The target is a putative tRNA (cytidine(34)-2'-O)-methyltransferase from Listeria innocua serovar 6a.

Target sequence: MPNHIVLYQPEIPANTGNISRTCAGTDTYLHLIRPLGFSTDDKMLKRAGLDYWDNVKLSYYDSLDEFFEKNAGGEFYYITKFGRHVYSDVDYSDPNKNYFFVFGKETTGLPDELLQANEENCLRIPMTDHIRSLNLSNTAAVLAYEALRQQSFGALLQEPNYDRKIFKD

Starting nanobody, numbered sequentially along its chain: QWQLVESGGGLVQAGGSLRLSCTASGFTFSLFMMGWYRQTAGNEREWVAFISTDGRTIYADSVKGRFTISRDNAKNTVYLQMNSLKPEDTAVYYCATAGATSSRGSSWGQGTPVTVSS

Predicted starting complex, target first:
Amino acid sequence: MPNHIVLYQPEIPANTGNISRTCAGTDTYLHLIRPLGFSTDDKMLKRAGLDYWDNVKLSYYDSLDEFFEKNAGGEFYYITKFGRHVYSDVDYSDPNKNYFFVFGKETTGLPDELLQANEENCLRIPMTDHIRSLNLSNTAAVLAYEALRQQSFGALLQEPNYDRKIFKD
Amino acid sequence: QWQLVESGGGLVQAGGSLRLSCTASGFTFSLFMMGWYRQTAGNEREWVAFISTDGRTIYADSVKGRFTISRDNAKNTVYLQMNSLKPEDTAVYYCATAGATSSRGSSWGQGTPVTVSS
């Protein structure tokens, strides 16, 4: 079951780079809706993404309309601190569905009217009142791994297989 | 708050035509790509046609050439003209924004049933 992370007009290259690494490590599709606040050659993007950028299943779009046209039939969830539904209360376990986790700009989030149109699919990650919001790259990882947890981690390696061994067999 | 009301369904002979309407309220209709979906018994809703904010249209292969989607932003209404109807077009038809295909708590209306007899 492919999971999908969607970044609406991302602004901070280090966040997108970190998210690309998460996507590479989880076999998650990455969708970038332009304009981006940085060049894809940006030094901070490359530092955060390391060698993994070329391993990401990556798509670009010039608008939300184009994104929805090309992904018709998807299950779309809008990740926002304003959501009235906890992200983990949703069922992500159907192998025949594509789950799209849509995230907004680091500064202003998703457009208000998009959220208002989709209130029942706006999801919140619970947090204390000590912060205004969680970092975008952390929130993307949280959603990806909750979906994966419900999917029994798919084909991800669940046992270590490294030359260095800490525990004796 | 958000409401979508479908109408225009009914019983029709194969080869006939119907025009469906969907009136929206509670949001700025002109900002959203709108779509028609349909659902047969025992199956999930499937996408039929979309119309973008600037009027571009796309269709599922099963209806291409027979169905036409249009919109009237002044009336907050999206239409589906269905021509050359076939029995396999029998379904309950729903409208929604293009981003509202989630089965969980979606803003789906009651839908409008269409039956195409052979």

All structures and outcomes here are computed predictions, untested by experiment.

## Mutant 1: Arg56Lys

Arg56, in the binder's CDR2, forms a salt bridge with the target's helical Glu69. Built from the starting design, our first parent, the lysine mutant is predicted to be the weaker binder. It has no reliable pose to inspect, but since the charge is preserved, I suspect arginine's reach or its branched end matters.

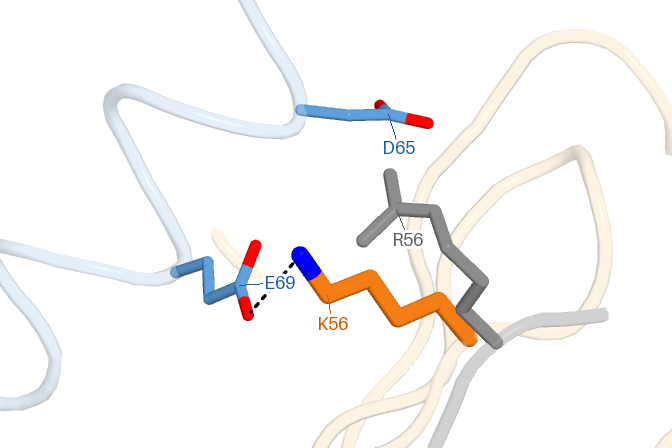
Arg56Lys near target Asp65 and Glu69, with the old side chain gray, the new one orange and target residues blue. Each close-up shows one of several predicted models, with close polar atoms joined by dashes; the text follows the consensus of the predictions, so the two can differ.

## Mutant 2: Met33Asn

Met33 in CDR1 rests against target Asp65, Phe68 and Glu69. Following the change to asparagine, the modelled complex is about equally stable, so the parent stays. Asn33 touches only Asp65, with a hydrogen bond, while binder Thr53 loses its backbone bond to that residue. The gains and losses may simply cancel.

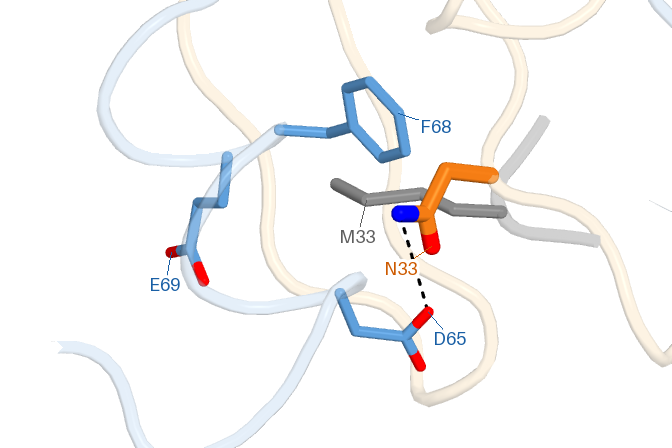
Met33Asn beside target Asp65, Phe68 and Glu69.

## Mutant 3: Ala100Gln

Ala100 in CDR3 just grazes target Asn118. My read on the prediction for glutamine: probably no real difference, and alanine stays. The longer side chain brushes target Gly74, Phe76, Asn118 and Asn121, apparently too lightly to contribute.

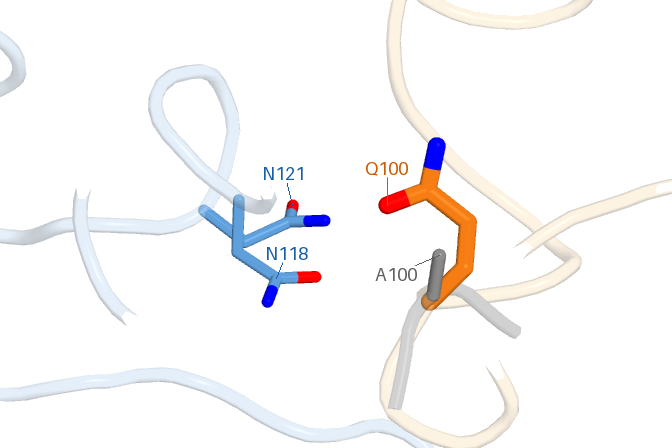
Ala100Gln with target Asn118 and Asn121.

## Mutant 4: Ser52Asn

Ser52 in CDR2 sits against target Asp65. Predicted affinity following the change to asparagine turns out lower. The mutant cannot be placed with confidence, so I can only infer that there is little room here beyond a serine.

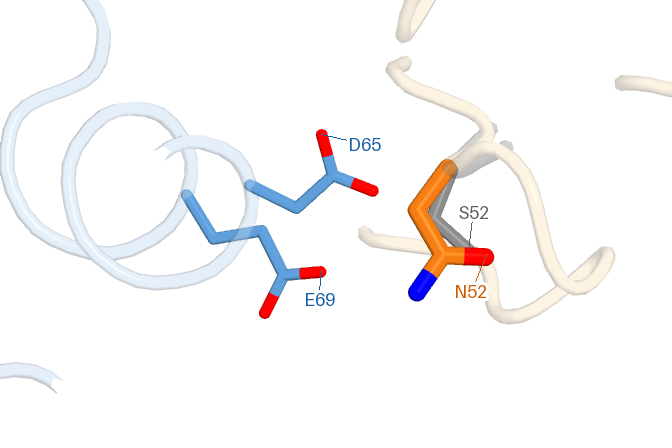
Ser52Asn near target Asp65 and Glu69.

## Mutant 5: Thr101Gly

Thr101 in CDR3 skims the target's strand residues Glu75 and Phe76. Glycine here is computed to be a probable, slight improvement, and the mutant becomes the parent.

Gly101 itself only brushes target Gly74 and Phe76. Its neighbour Ser102, however, gains hydrogen bonds to the backbone of target Gly73 and Gly74, while binder Arg104 loses one to the backbone of target Glu120. Removing a branched side chain may let CDR3 settle against the target's glycine loop.

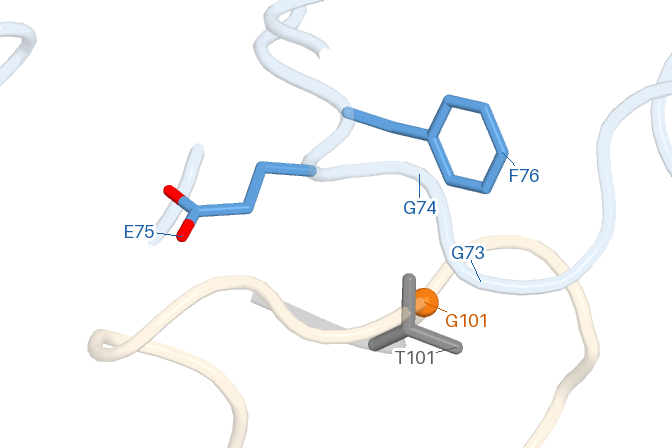
Thr101Gly alongside target Gly73, Gly74, Glu75 and Phe76.

## Mutant 6: Ser103Asn

In the new parent, Ser103 of CDR3 contacts target Tyr77 and hydrogen-bonds to the backbone of Phe76 beside it. The asparagine mutant is predicted to be the stronger binder and is carried forward.

Asn103 keeps both interactions, adds packing against target Glu75 and Asn121, and hydrogen-bonds to the latter. Binder Arg104 gains a salt bridge to target Asp91, although binder Ser102 gives up some hydrogen bonding. The amide, both donor and acceptor, seems well sized to link the target's strand to the nearby loop.

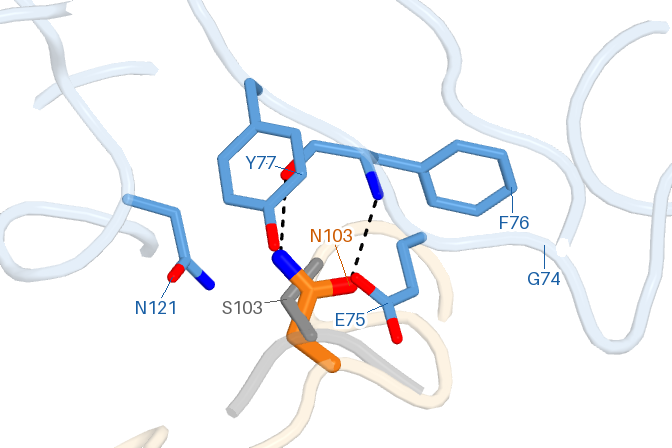
Ser103Asn among target Gly74, Glu75, Phe76, Tyr77 and Asn121.

## Mutant 7: Ser52Tyr

Back in CDR2, tyrosine replaces the serine lying against target Asp65. Following this change, the modelled complex is far less stable. There is no trustworthy pose, but a loss with asparagine and a larger one with tyrosine would fit a cramped site.

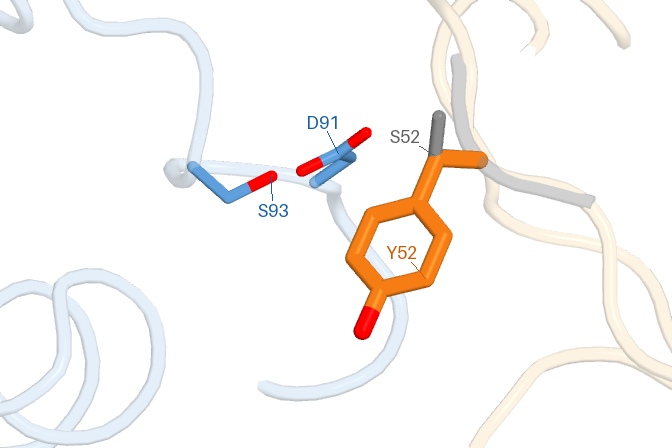
Ser52Tyr with target Asp91 and Ser93, the old binder superimposed on the new pose.

## Mutant 8: Phe32Ile

Phe32 in CDR1 leans on Glu113 and Ala117, a turn apart on a target helix. My read on isoleucine, as modelled: probably a large gain in affinity. This mutant becomes the parent.

Ile32 touches the same residues, and the additions come elsewhere: binder Phe27 reaches target Ala117, and binder Thr97 hydrogen-bonds to target Asn118. A more compact hydrophobic side chain plausibly lets the surrounding loops close in on the helix.

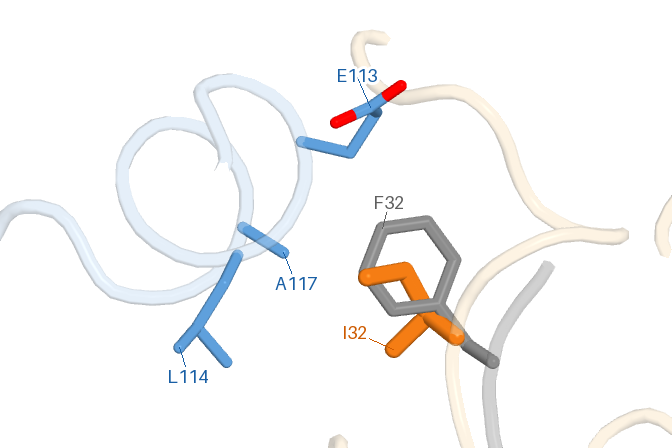
Phe32Ile facing target Glu113, Leu114 and Ala117.

## Mutant 9: Ser107Tyr

Ser107 in CDR3 lies against target Glu120 and hydrogen-bonds to it through its own backbone. With tyrosine, computed affinity turns out lower. Tyr107 loses that bond and hardly meets Glu120, perhaps because the ring holds the main chain away. Binder Asp54 also comes close to target Asp65, pairing like charges.

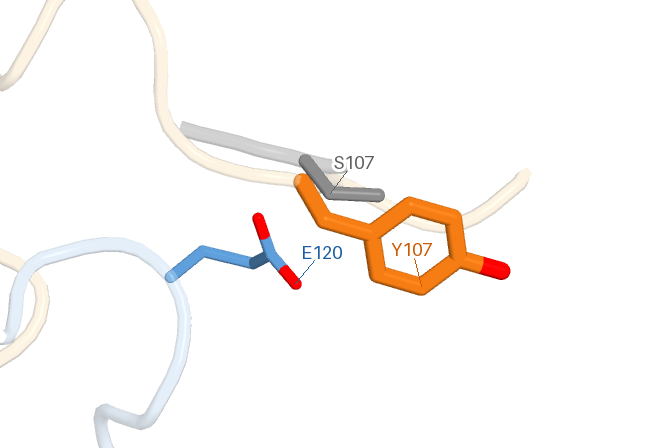
Ser107Tyr next to target Glu120.

## Mutant 10: Asn103Leu

Asn103 in CDR3 nestles among target Glu75, Tyr77 and Asn121, hydrogen-bonding to Asn121 and the Phe76 backbone. The prediction for leucine on this target: probable impairment, and a large one.

Leu103 touches target Tyr77 and Val90 but makes neither hydrogen bond. The salt bridge from binder framework Glu44 to target Lys97 also goes. Leucine is close to asparagine in size, which suggests that the polar amide is what this site rewards.

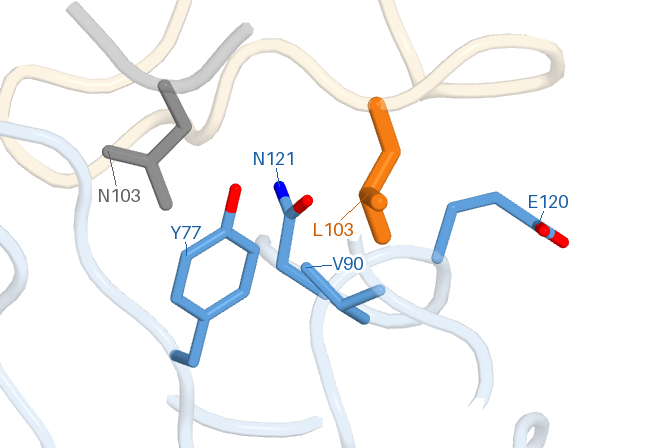
Asn103Leu with target Tyr77, Val90, Glu120 and Asn121, the old binder superimposed on the new pose.

## Mutant 11: Met33Asn

This CDR1 change recurs with Met33 now contacting target Asp65 and Glu69. Built from the current parent, the mutant is predicted to be neither stronger nor weaker, and methionine stays. Asn33 again hydrogen-bonds to Asp65, and the pose shifts: binder Phe50 gains target Phe68, while binder Ser52 and Thr53 lose interactions with Asp65. It looks like another even trade.

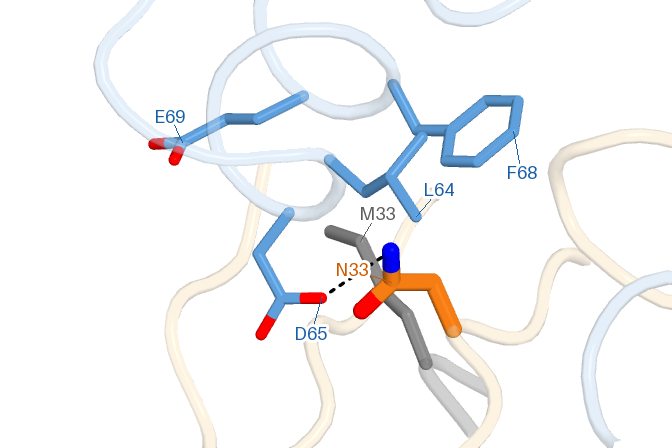
Met33Asn with target Leu64, Asp65, Phe68 and Glu69.

## Mutant 12: Ala100Tyr

Ala100 in CDR3 now hydrogen-bonds through its backbone to target Asn118. Following the change to tyrosine, the complex is expected to be much less stable. Yet Tyr100 keeps that bond and adds others to target Asn121 and Glu120, so its contacts don't explain the loss. Binder Asp54 does approach target Asp65, and their repulsion may contribute.

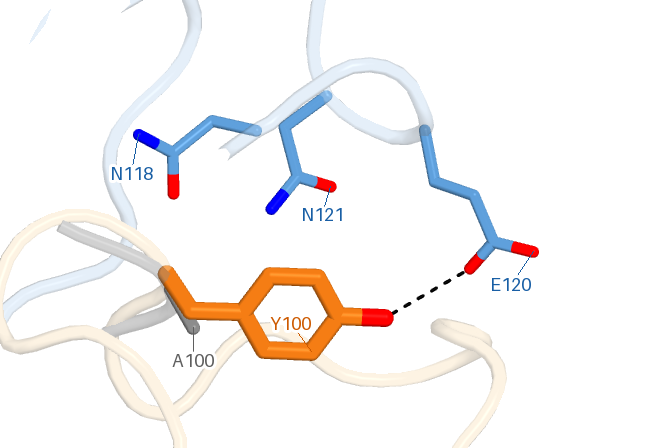
Ala100Tyr beside target Asn118, Glu120 and Asn121.

## Mutant 13: Met33Pro

Proline replaces the CDR1 methionine that spans target Asp65 and Glu69. I read this prediction as a probable loss in affinity. Pro33 contacts target Phe68 instead, and binder Ile32 parts from target Glu113. Methionine and asparagine both engage Asp65, so losing that contact may matter, as may proline's constraint on the backbone.

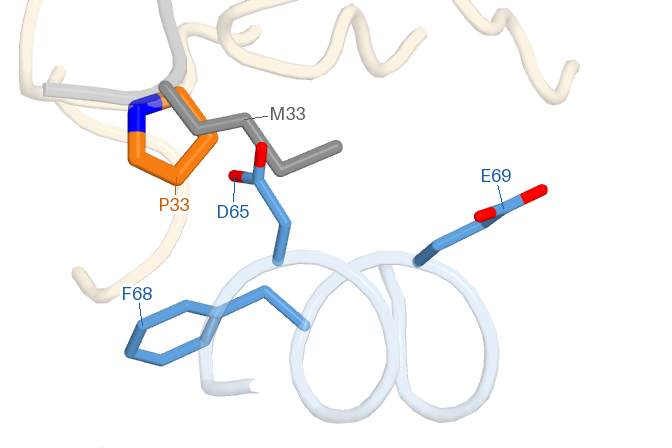
Met33Pro near target Asp65, Phe68 and Glu69.

## Mutant 14: Arg56Ser

Serine takes the place of the CDR2 arginine paired with target Glu69. Modelled affinity comes out lower. Ser56 makes no lasting contact, and binder Phe27 and Ile32 both leave target Ala117. Together with the lysine result, this suggests that arginine's particular salt bridge helps seat the binder.

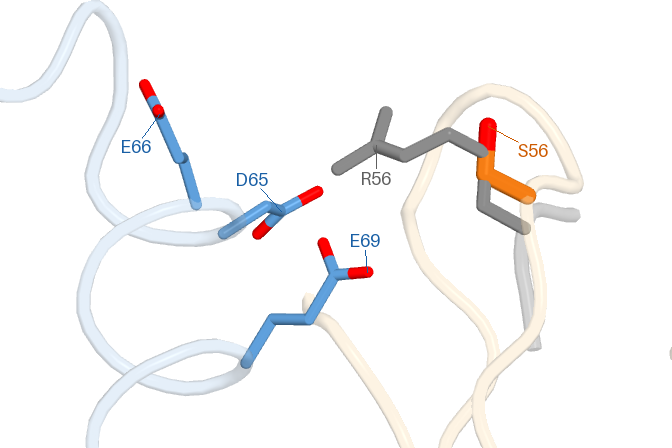
Arg56Ser with target Asp65, Glu66 and Glu69.

## Mutant 15: Gly101Thr

This change restores the original CDR3 threonine where glycine lightly touches target Gly74 and Phe76. The computed verdict is a probable impairment.

Thr101 now lies against target Glu75 and Tyr77 and hydrogen-bonds to Asn121 and the Phe76 backbone. In the parent these are the partners of binder Asn103, which here loses Glu75. I infer that threonine competes for the site and disturbs the loop, whose backbone bonds to target Gly74 and Asn118 disappear.

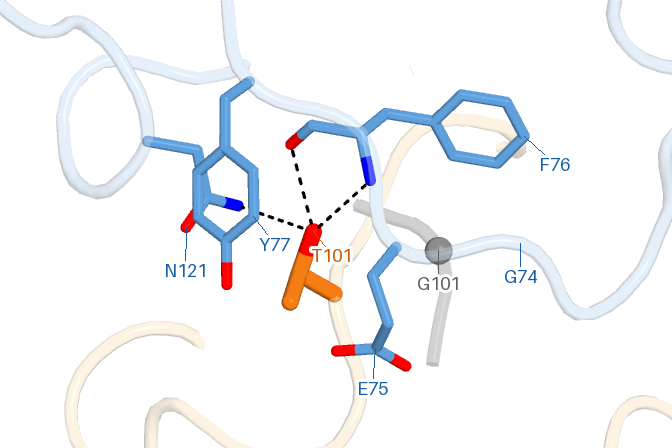
Gly101Thr among target Gly74, Glu75, Phe76, Tyr77 and Asn121.

## Mutant 16: Gly99Gln

Gly99 in CDR3 makes a backbone hydrogen bond to target Tyr78. The glutamine mutant is predicted to be a far weaker binder than its parent. Gln99 keeps the bond and reaches target Phe68 and Leu114, but binder Phe27, Leu31 and Ile32 lose contacts with the target's Glu113–Ala117 stretch. The added side chain may wedge CDR1 away.

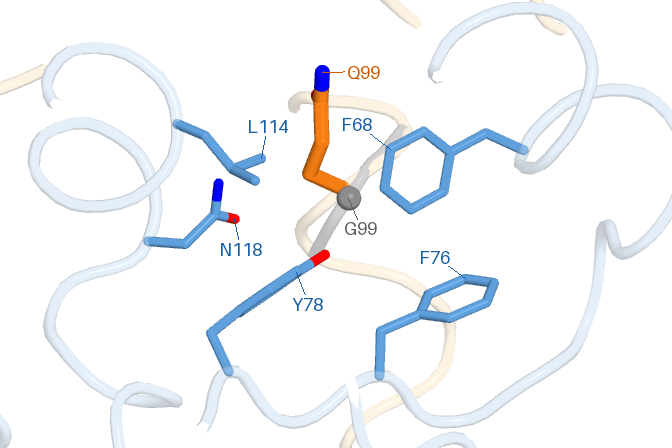
Gln99Gln amid target Phe68, Phe76, Tyr78, Leu114 and Asn118.

## Mutant 17: Ser107Lys

Lysine replaces the CDR3 serine whose backbone hydrogen-bonds to target Glu120. Following this change, the predicted complex is less stable. Despite their opposite charges, Lys107 only grazes Glu120, and the backbone bond is lost. As with tyrosine, a larger residue seems to spoil the close approach.

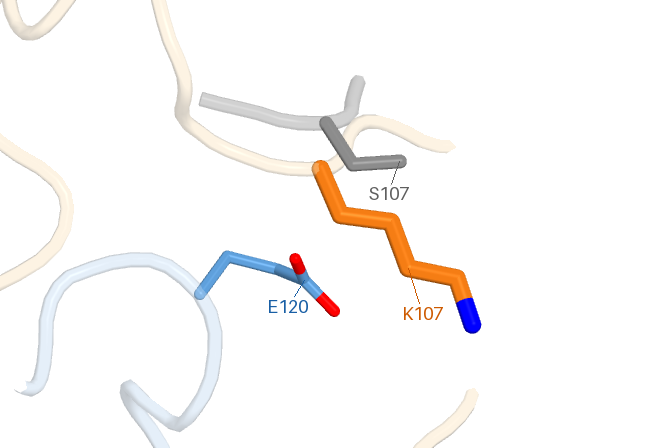
Ser107Lys next to target Glu120.

## What the target wants

The best design is mutant 8, carrying Phe32Ile, Thr101Gly and Ser103Asn. It is predicted to bind far better than the start, with moderate confidence in the modelled interface.

Final sequence: QWQLVESGGGLVQAGGSLRLSCTASGFTFSLIMMGWYRQTAGNEREWVAFISTDGRTIYADSVKGRFTISRDNAKNTVYLQMNSLKPEDTAVYYCATAGAGSNRGSSWGQGTPVTVSS

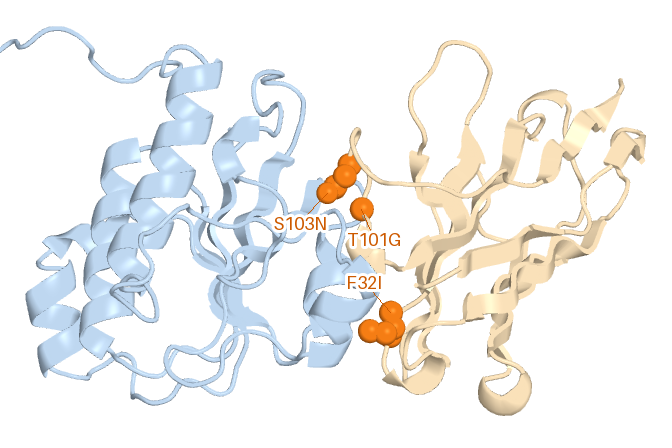
The final complex, target pale blue and binder pale orange, with side chains that differ from the start as orange spheres.

Against the target helix bearing Glu113 and Ala117, the predictions favor a compact hydrophobic isoleucine at binder position 32, supported by Phe27 and Leu31. On the acidic helix bearing Asp65 and Glu69, they favor a binder with a small serine at 52 and arginine at 56, while Thr53 supplies hydrogen bonds. Position 33 accepts methionine or asparagine.

In CDR3, they favor glycine at 99 and 101, alanine or glutamine at 100, and serine at 107, apparently leaving the backbone free to bond with the target. Asparagine at 103 links target Phe76 and Asn121, and binder Arg104 pairs with target Glu75 and Asp91.

They argue against bulk at binder positions 52, 99 and 107, tyrosine at 100, proline at 33, leucine at 103, and lysine or serine at 56. Extra contacts from one side chain are a poor guide here unless the rest of the interface stays seated.